User: A helical tryptophan stands out at this site on an avidin family protein from Bradyrhizobium. The binder is an antibody Fv.

Target sequence: MTWVGKWQNQYGSIVEITSEADGRIEGTFRTALADSGFYGQTVPIVGLHQGNCIGFSSVGSSAAGDRVVSYAGLLRDGKMETAWFVVSDKALVAAGEGEPATLKPLNWWRAVTTSIDTFERVM

Starting heavy and light chains: VH: EVQLVQSGAEVKKPGSSVKVSCKASGGTSKVPLLSWVRQAPGQGLEWMGVIAFKTNKANYAQKFQGRVTITADESTSTAYMELSSLRSEDTAVYYCARLRYINRELDSWGQGTLVTVSS VL: NFMLTQPHSVSESPGKTVTISCTRSSGSFFYQYLQWYQQRPGSAPTTVIYEDDERPSGVPDRFSGSIDSSSNSASLTISGLKTEDEADYYCQSYEIRNQAVVFGGGTKLTVL

The two are predicted to dock like this:
Amino acid sequence: MTWVGKWQNQYGSIVEITSEADGRIEGTFRTALADSGFYGQTVPIVGLHQGNCIGFSSVGSSAAGDRVVSYAGLLRDGKMETAWFVVSDKALVAAGEGEPATLKPLNWWRAVTTSIDTFERVM
Amino acid sequence: EVQLVQSGAEVKKPGSSVKVSCKASGGTSKVPLLSWVRQAPGQGLEWMGVIAFKTNKANYAQKFQGRVTITADESTSTAYMELSSLRSEDTAVYYCARLRYINRELDSWGQGTLVTVSS
Amino acid sequence: NFMLTQPHSVSESPGKTVTISCTRSSGSFFYQYLQWYQQRPGSAPTTVIYEDDERPSGVPDRFSGSIDSSSNSASLTISGLKTEDEADYYCQSYEIRNQAVVFGGGTKLTVL
């Protein structure tokens, strides 16, 4: 199996792919990163694969608003090298001393954040 | 809250090595990523590298590749930065700091460790 | 990689407003946040602006940040200057390809 199994990134976050049938990806994601909007949760992922290329996404909703995270990856030398994008429509903003946080719309160029994760197989 | 406590000041000879420690009091769950930053006297901040506690994997600034080794011990919540082949130009205050994953902010800093390299 | 360029020093009188610039030499601020740190002599840096324009708890609202994507620059603005604002200020961003933190050269603020 090319994709099915557990994958851990350089930070300790886990993608577990449970199905790769019919060019599709199903599984779960759990982040090790406490500043993630997904921290403490195991969220479903869905996606597609072709050859050594893979793409998968998940969604989240919290007090900080709605978001989508998408990974685009390539299998090379036994590693899943990925770039990810998080799209958020709004951000939580501290409203001042003693006041509750409020939501503000994000400028388009800040609604998307991105970086690179490398996943390696684990058990 | 997150506190990063570093080892004490060191005086070293050129050509030797130094190993600075940084302990994340309260454990590593709130400090998954820890960076090292140095500052020579009268100079700016210079990023050296980062370590992930959970995987013990480090990434280094190109300038320091080959001379710096950053390691972490999750069981003691302590990271280490070792700089080899010391030169007088390596005299600096060395800081550890928590690196946030999403925004890449260094939002909590250790107190700093002065390393003096003199003959 | 890219560089972040700041003026070496700025000065202004108490009660006035100062703006410290931070210009990215190549590429874009798109997709990567910009932070500002304050450093007083003998102390570690502390964040005064994160995520371009957000203030941490305890930072006075006279500190503000902005991004001008058309000029590829960021600004830290300090209004109502106080003598306690005298410090070095650094901007900071992130280089994705090399997974590296990038600091500006720093700006010494003198309040006269």

How do they meet?

Advisor: That tryptophan, target Trp109, lies against the light chain, which also forms salt bridges with target Lys104 and Arg110. The heavy chain covers target Tyr11, Leu33 and Trp84 and pairs with target Asp35 and Glu120. Numbering runs sequentially along each chain, without an antibody scheme. Every structure here, and every gain, loss or tie, is a computational estimate rather than a measurement. Each step is compared with the parent sequence, the best design up to that point.

User: Heavy Pro32 in CDR-H1 rests on target Leu33. What does P32V do?

Advisor: Predicted binding is about the same, so the parent sequence stays. Valine only grazes target Tyr11, Ala32, Leu33 and Ala34, while light Gln99 gains a hydrogen bond to target Gln10. These changes may offset each other.

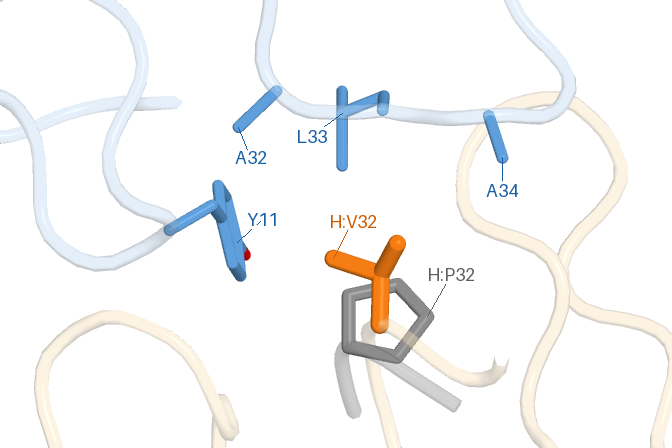
Heavy P32V is shown with the old side chain gray, the new one orange, and target Tyr11, Ala32, Leu33 and Ala34 blue. The close-ups each come from a single predicted structure, whose polar contacts are dashed; a bond that most other predictions lack is treated as absent in the text.

User: Heavy Ala52 in CDR-H2 touches target Tyr11. What about A52V?

Advisor: The prediction is essentially level, and alanine stays. Valine meets the same ring, and heavy Lys54 picks up target Ala32. There seems to be room for a little more bulk, but no reward for it.

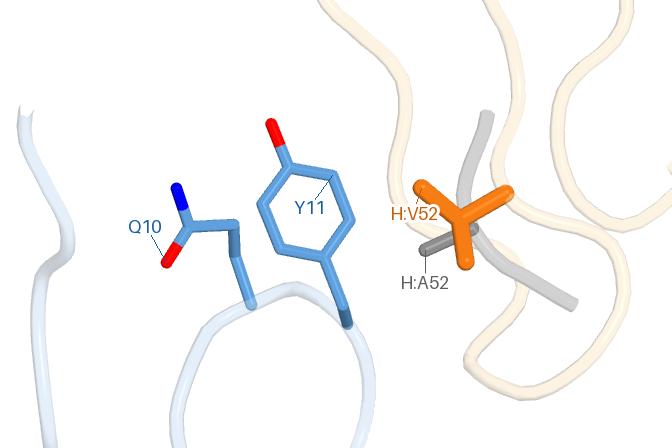
Heavy A52V is shown with target Gln10 and Tyr11.

User: Light Phe30 in CDR-L1 contacts target Trp109, and light Ile96 in CDR-L3 contacts target Ser115 and Ile116. How does F30R+I96V fare?

Advisor: It is predicted to bind better and becomes the parent sequence. Light Arg30 spans target Trp108 and Trp109, while light Val96 keeps target Ser115. Light Ser69 joins in on target Trp109 and light Gln99 bonds to target Gln10, though light Asp52 loses its packing against target Arg110. Arginine's flat, charged end suits aromatic rings, but this step cannot separate the two mutations.

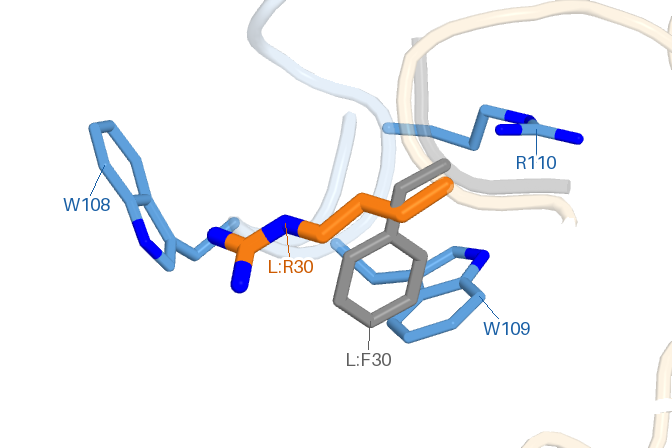
Light F30R is shown with target Trp108, Trp109 and Arg110.

User: Heavy Leu33 in CDR-H1 sits against target Tyr11 and the target's own Leu33. And L33I?

Advisor: The modelled interaction hardly changes, so leucine remains. Isoleucine reaches the same partners, suggesting that either aliphatic shape fits.

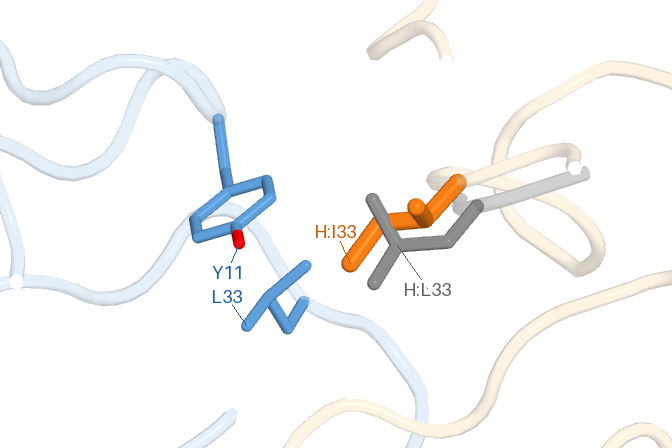
Heavy L33I is shown with target Tyr11 and Leu33.

User: Heavy Arg100 in CDR-H3 forms a salt bridge with target Asp35, and light Arg30 lies on target Trp108 and Trp109. What happens with heavy R100T + light R30G?

Advisor: The pair comes out far behind in the prediction and is dropped. Threonine scarcely reaches target Asp35. Glycine makes a backbone hydrogen bond to target Arg110 but leaves the tryptophans, and light Phe29 loses its own bond to that arginine. Losing the salt bridge, the ring coverage or both could explain the drop.

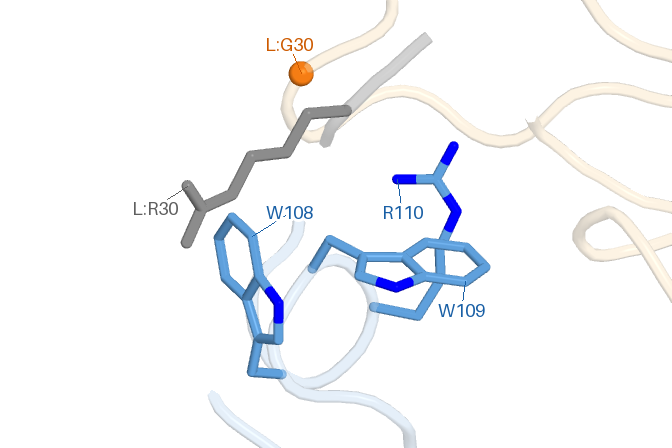
Light R30G is shown with target Trp108, Trp109 and Arg110.

User: Light Tyr94 in CDR-L3 only brushes target Ser115. What does Y94T give?

Advisor: A poorer predicted binder, so tyrosine stays. Threonine has no lasting target contact, and its neighbours rearrange: heavy Arg104 loses its hydrogen bond to target Ser115, light Val96 shifts to target Thr114, and light Gln99 trades target Gln10 for Ser115. The tyrosine may hold the surrounding loops in place.

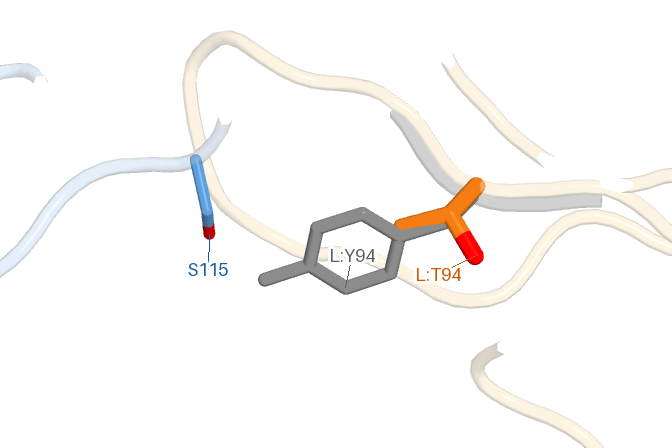
Light Y94T is shown with target Ser115.

User: Heavy Thr55 in CDR-H2 bonds to the backbone of target Gln10 and nestles against that residue and target Tyr11. How about T55N?

Advisor: The modelled interaction gets weaker, and the mutation is discarded. Asparagine keeps the hydrogen bond but loses the packing, although light Val96 gains target Ile116. Threonine's methyl-bearing branch probably supplies a fit that the amide cannot.

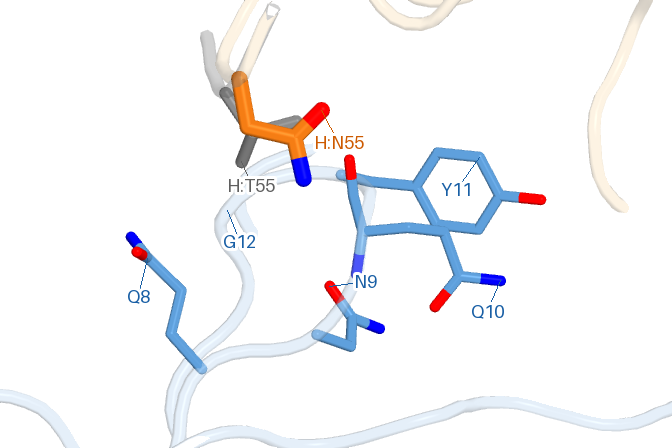
Heavy T55N is shown with target Gln8, Asn9, Gln10, Tyr11 and Gly12.

User: Light Arg30 covers target Trp108 and Trp109. What follows from R30K?

Advisor: It is expected to be a weaker binder, so arginine is retained. Lysine touches only target Trp109. Positive charge alone seems insufficient, and arginine's broad guanidinium group may lie better against the rings.

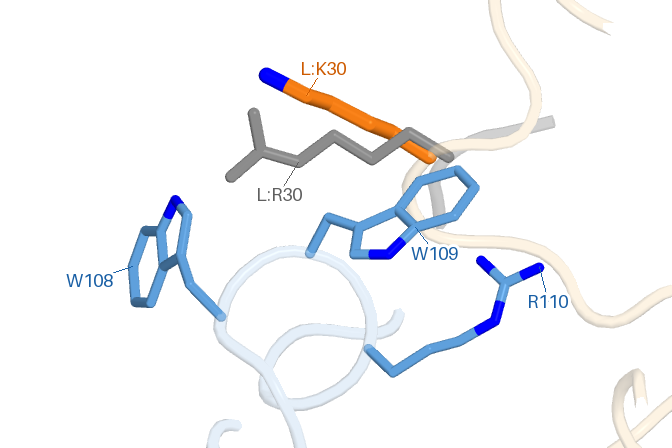
Light R30K is shown with target Trp108, Trp109 and Arg110.

User: In CDR-L1, light Phe29 touches target Trp109 and bonds through its backbone to target Arg110, while light Tyr31 lies over target Val112 and Thr114. What of F29Y+Y31S?

Advisor: This design is predicted to bind worse and is set aside. Light Tyr29 keeps the backbone bond but loses the tryptophan, and light Ser31 merely skims target Arg110 and Thr114. Heavy Leu33 also parts from target Leu33. Reduced packing is a likely cause, though neither mutation can be singled out.

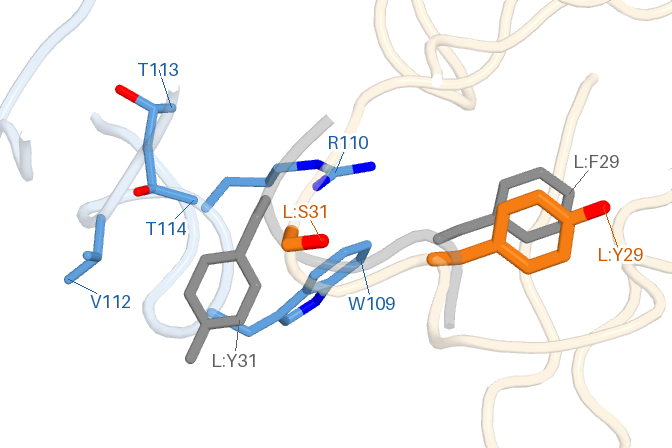
Light F29Y+Y31S is shown with target Trp109, Arg110, Val112, Thr113 and Thr114.

User: Heavy Ile102 in CDR-H3 leans on target Asp35 and makes a backbone hydrogen bond to it. What does I102R do?

Advisor: It comes out ahead in the prediction and joins the parent sequence. Arginine gives up those contacts and only grazes target Asp35 and Ala91, so the contacts do not explain the gain. Longer-range attraction to the aspartate is one possibility, but the positive target Arg67 is also nearby.

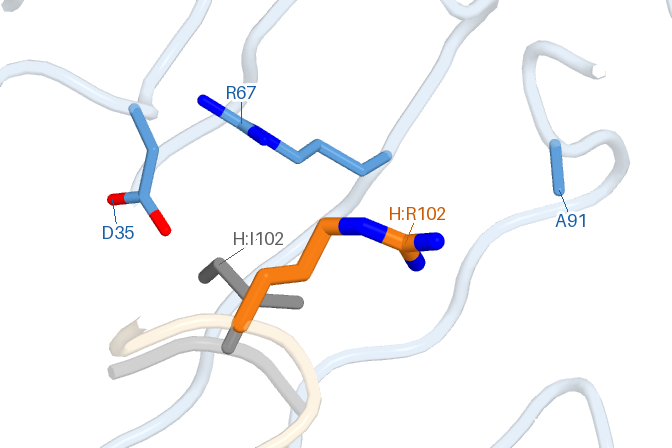
Heavy I102R is shown with target Asp35, Arg67 and Ala91.

User: Light Phe29 still meets target Trp109 with its ring and target Arg110 with its backbone. How does F29V fare?

Advisor: The modelled interaction gets much weaker, so phenylalanine stays. Valine preserves the backbone bond but loses the tryptophan. Light Tyr31 also slips off target Thr114, while light Arg30 gains a backbone bond to target Arg110. The large ring probably both covers the tryptophan and supports the loop.

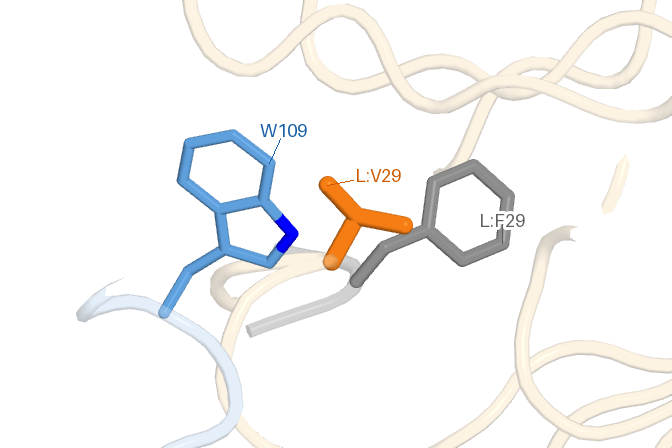
Light F29V is shown with target Trp109.

User: Heavy Tyr101 in CDR-H3 sits among target Tyr11, Leu33 and Trp84, with a backbone hydrogen bond to target Asp35. And Y101H?

Advisor: That is a better predicted binder, and it becomes the parent sequence. Histidine keeps the packing without the backbone bond. Heavy Pro32 gains target Asp35, while heavy Lys54 loosens from target Gly12. A smaller ring may settle more comfortably here, though the contacts alone do not establish why.

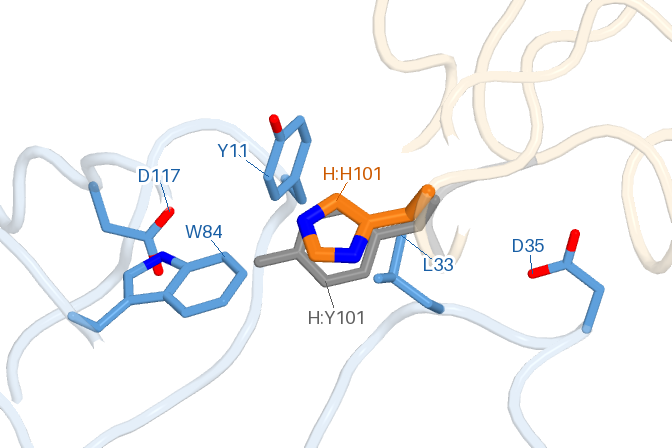
Heavy Y101H is shown with target Tyr11, Leu33, Asp35, Trp84 and Asp117.

User: Light Tyr31 rests on target Val112 and Thr114. What happens with Y31K?

Advisor: It comes out behind in the prediction and is not kept. Lysine retains both partners and even reaches target Phe85, so lost contacts are not the explanation. Placing a flexible, charged side chain on this largely nonpolar patch may be costly.

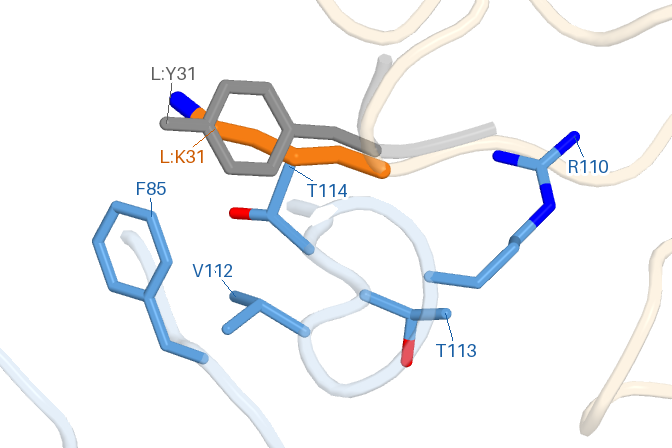
Light Y31K is shown with target Phe85, Arg110, Val112, Thr113 and Thr114.

User: With heavy His101 in place, light Phe29 has the same contacts with target Trp109 and Arg110. What does F29V do in this setting?

Advisor: It is again predicted to bind far worse and is dropped. The backbone bond survives, heavy Lys54 gains target Ala32, and light Tyr94 bonds to target Ser115. The tryptophan contact disappears both times, which makes that loss the likelier cause.

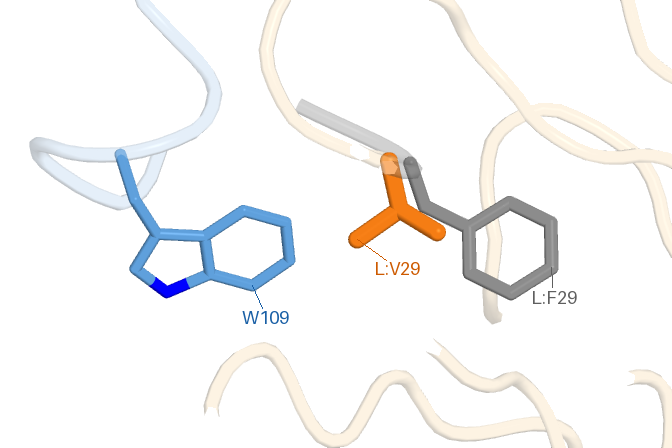
Light F29V is shown beside target Trp109.

User: Heavy Leu33 contacts target Tyr11 and Leu33. What about L33W?

Advisor: A much weaker binder is expected, so leucine stays. Tryptophan lies against target Gln10 and Tyr11 but leaves target Leu33. Heavy Pro32 loses target Asp35, while heavy Lys54 regains target Gly12. Since isoleucine is tolerated, the indole is probably too bulky for this space.

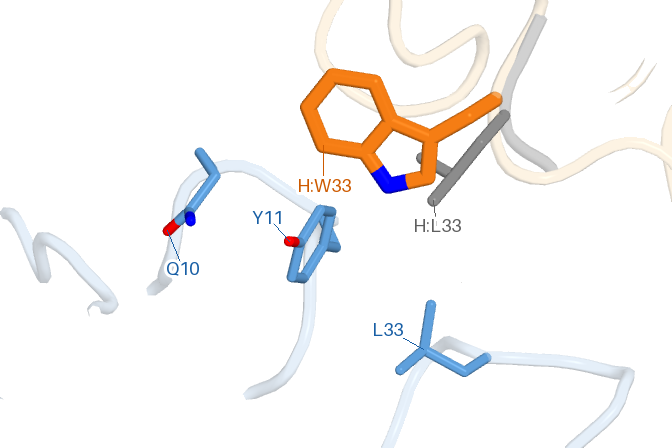
Heavy L33W is shown with target Gln10, Tyr11 and Leu33.

User: Heavy Pro32 touches target Leu33 and Asp35, and heavy His101 touches target Tyr11, Leu33 and Trp84. How does P32Y+H101T do?

Advisor: It falls far behind in the prediction, leaving the parent sequence unchanged. Heavy Tyr32 contacts target Leu33 and Ala34 and bonds to the latter's backbone. Heavy Thr101 keeps target Tyr11 and Leu33 but misses Trp84, and heavy Ala52 and Thr55 both lose target Tyr11. An underfilled pocket or a shift caused by the new tyrosine could be responsible.

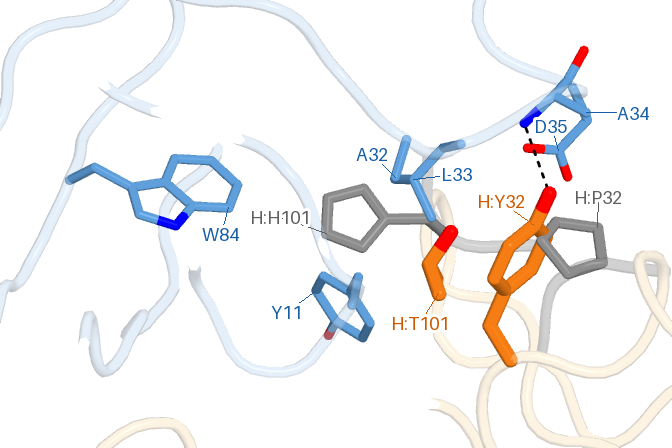
Heavy P32Y+H101T is shown with target Tyr11, Ala32, Leu33, Ala34, Asp35 and Trp84.

User: Heavy Lys54 in CDR-H2 skims target Tyr11 and Gly12. Light Gln99 in CDR-L3 bonds to target Gln10 and touches target Ile116. What does heavy K54H + light Q99Y give?

Advisor: The modelled interaction gets weaker, and neither mutation is kept. Heavy His54 remains peripheral. Light Tyr99 keeps target Ile116, now shared with light Val96, but loses the hydrogen bond. That loss may matter, though the two mutations are not tested apart.

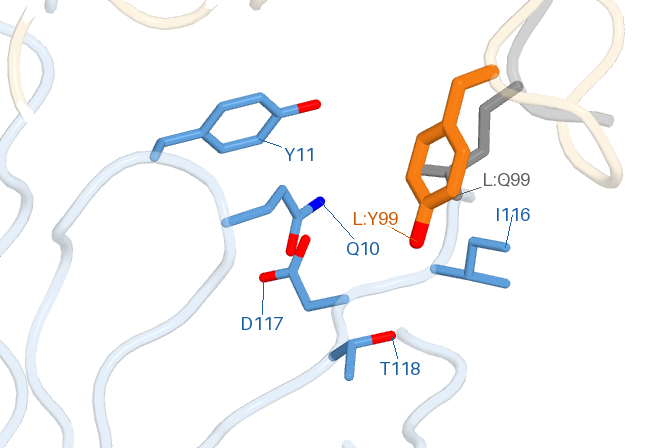
Light Q99Y is shown with target Gln10, Tyr11, Ile116, Asp117 and Thr118.

User: Which design is best overall?

Advisor: The one carrying heavy Y101H+I102R and light F30R+I96V. It is predicted to bind far better than the start, and its interface is modelled with confidence.

Final sequences: VH: EVQLVQSGAEVKKPGSSVKVSCKASGGTSKVPLLSWVRQAPGQGLEWMGVIAFKTNKANYAQKFQGRVTITADESTSTAYMELSSLRSEDTAVYYCARLRHRNRELDSWGQGTLVTVSS VL: NFMLTQPHSVSESPGKTVTISCTRSSGSFRYQYLQWYQQRPGSAPTTVIYEDDERPSGVPDRFSGSIDSSSNSASLTISGLKTEDEADYYCQSYEVRNQAVVFGGGTKLTVL

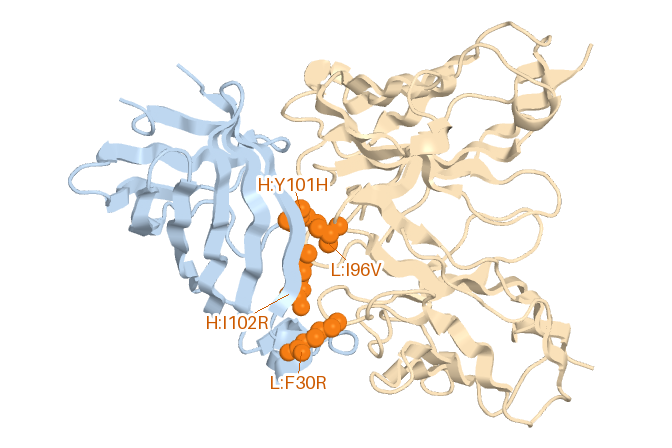
The whole final complex is shown with the target pale blue, the binder pale orange and the side chains that differ from the start as orange spheres.

User: What does this target want from a binder?

Advisor: Around target Trp109, the predictions favor phenylalanine at light 29 and arginine over lysine at light 30, although that arginine's contact with target Trp108 does not persist in the final model. They also favor light Tyr31 over target Val112 and Thr114, and light Tyr94 as a probable loop support.

Around target Tyr11, Leu33 and Trp84, they favor a compact ring, histidine, at heavy 101, a medium aliphatic side chain at heavy 33, and threonine at heavy 55 for both packing and hydrogen bonding. Arginine is preferred to isoleucine at heavy 102 for unclear reasons. The best model also keeps complementary charges: heavy Arg100 with target Asp35, heavy Lys57 with target Glu120, and the acidic light CDR-L2 with target Lys104 and Arg110.

The predictions argue against shrinking light Phe29 or Tyr94, putting lysine at light 31, or crowding heavy 33 with tryptophan. Modelled binding can fall even when a residue keeps its hydrogen bond or charge, so preserve side-chain shape and packing as well.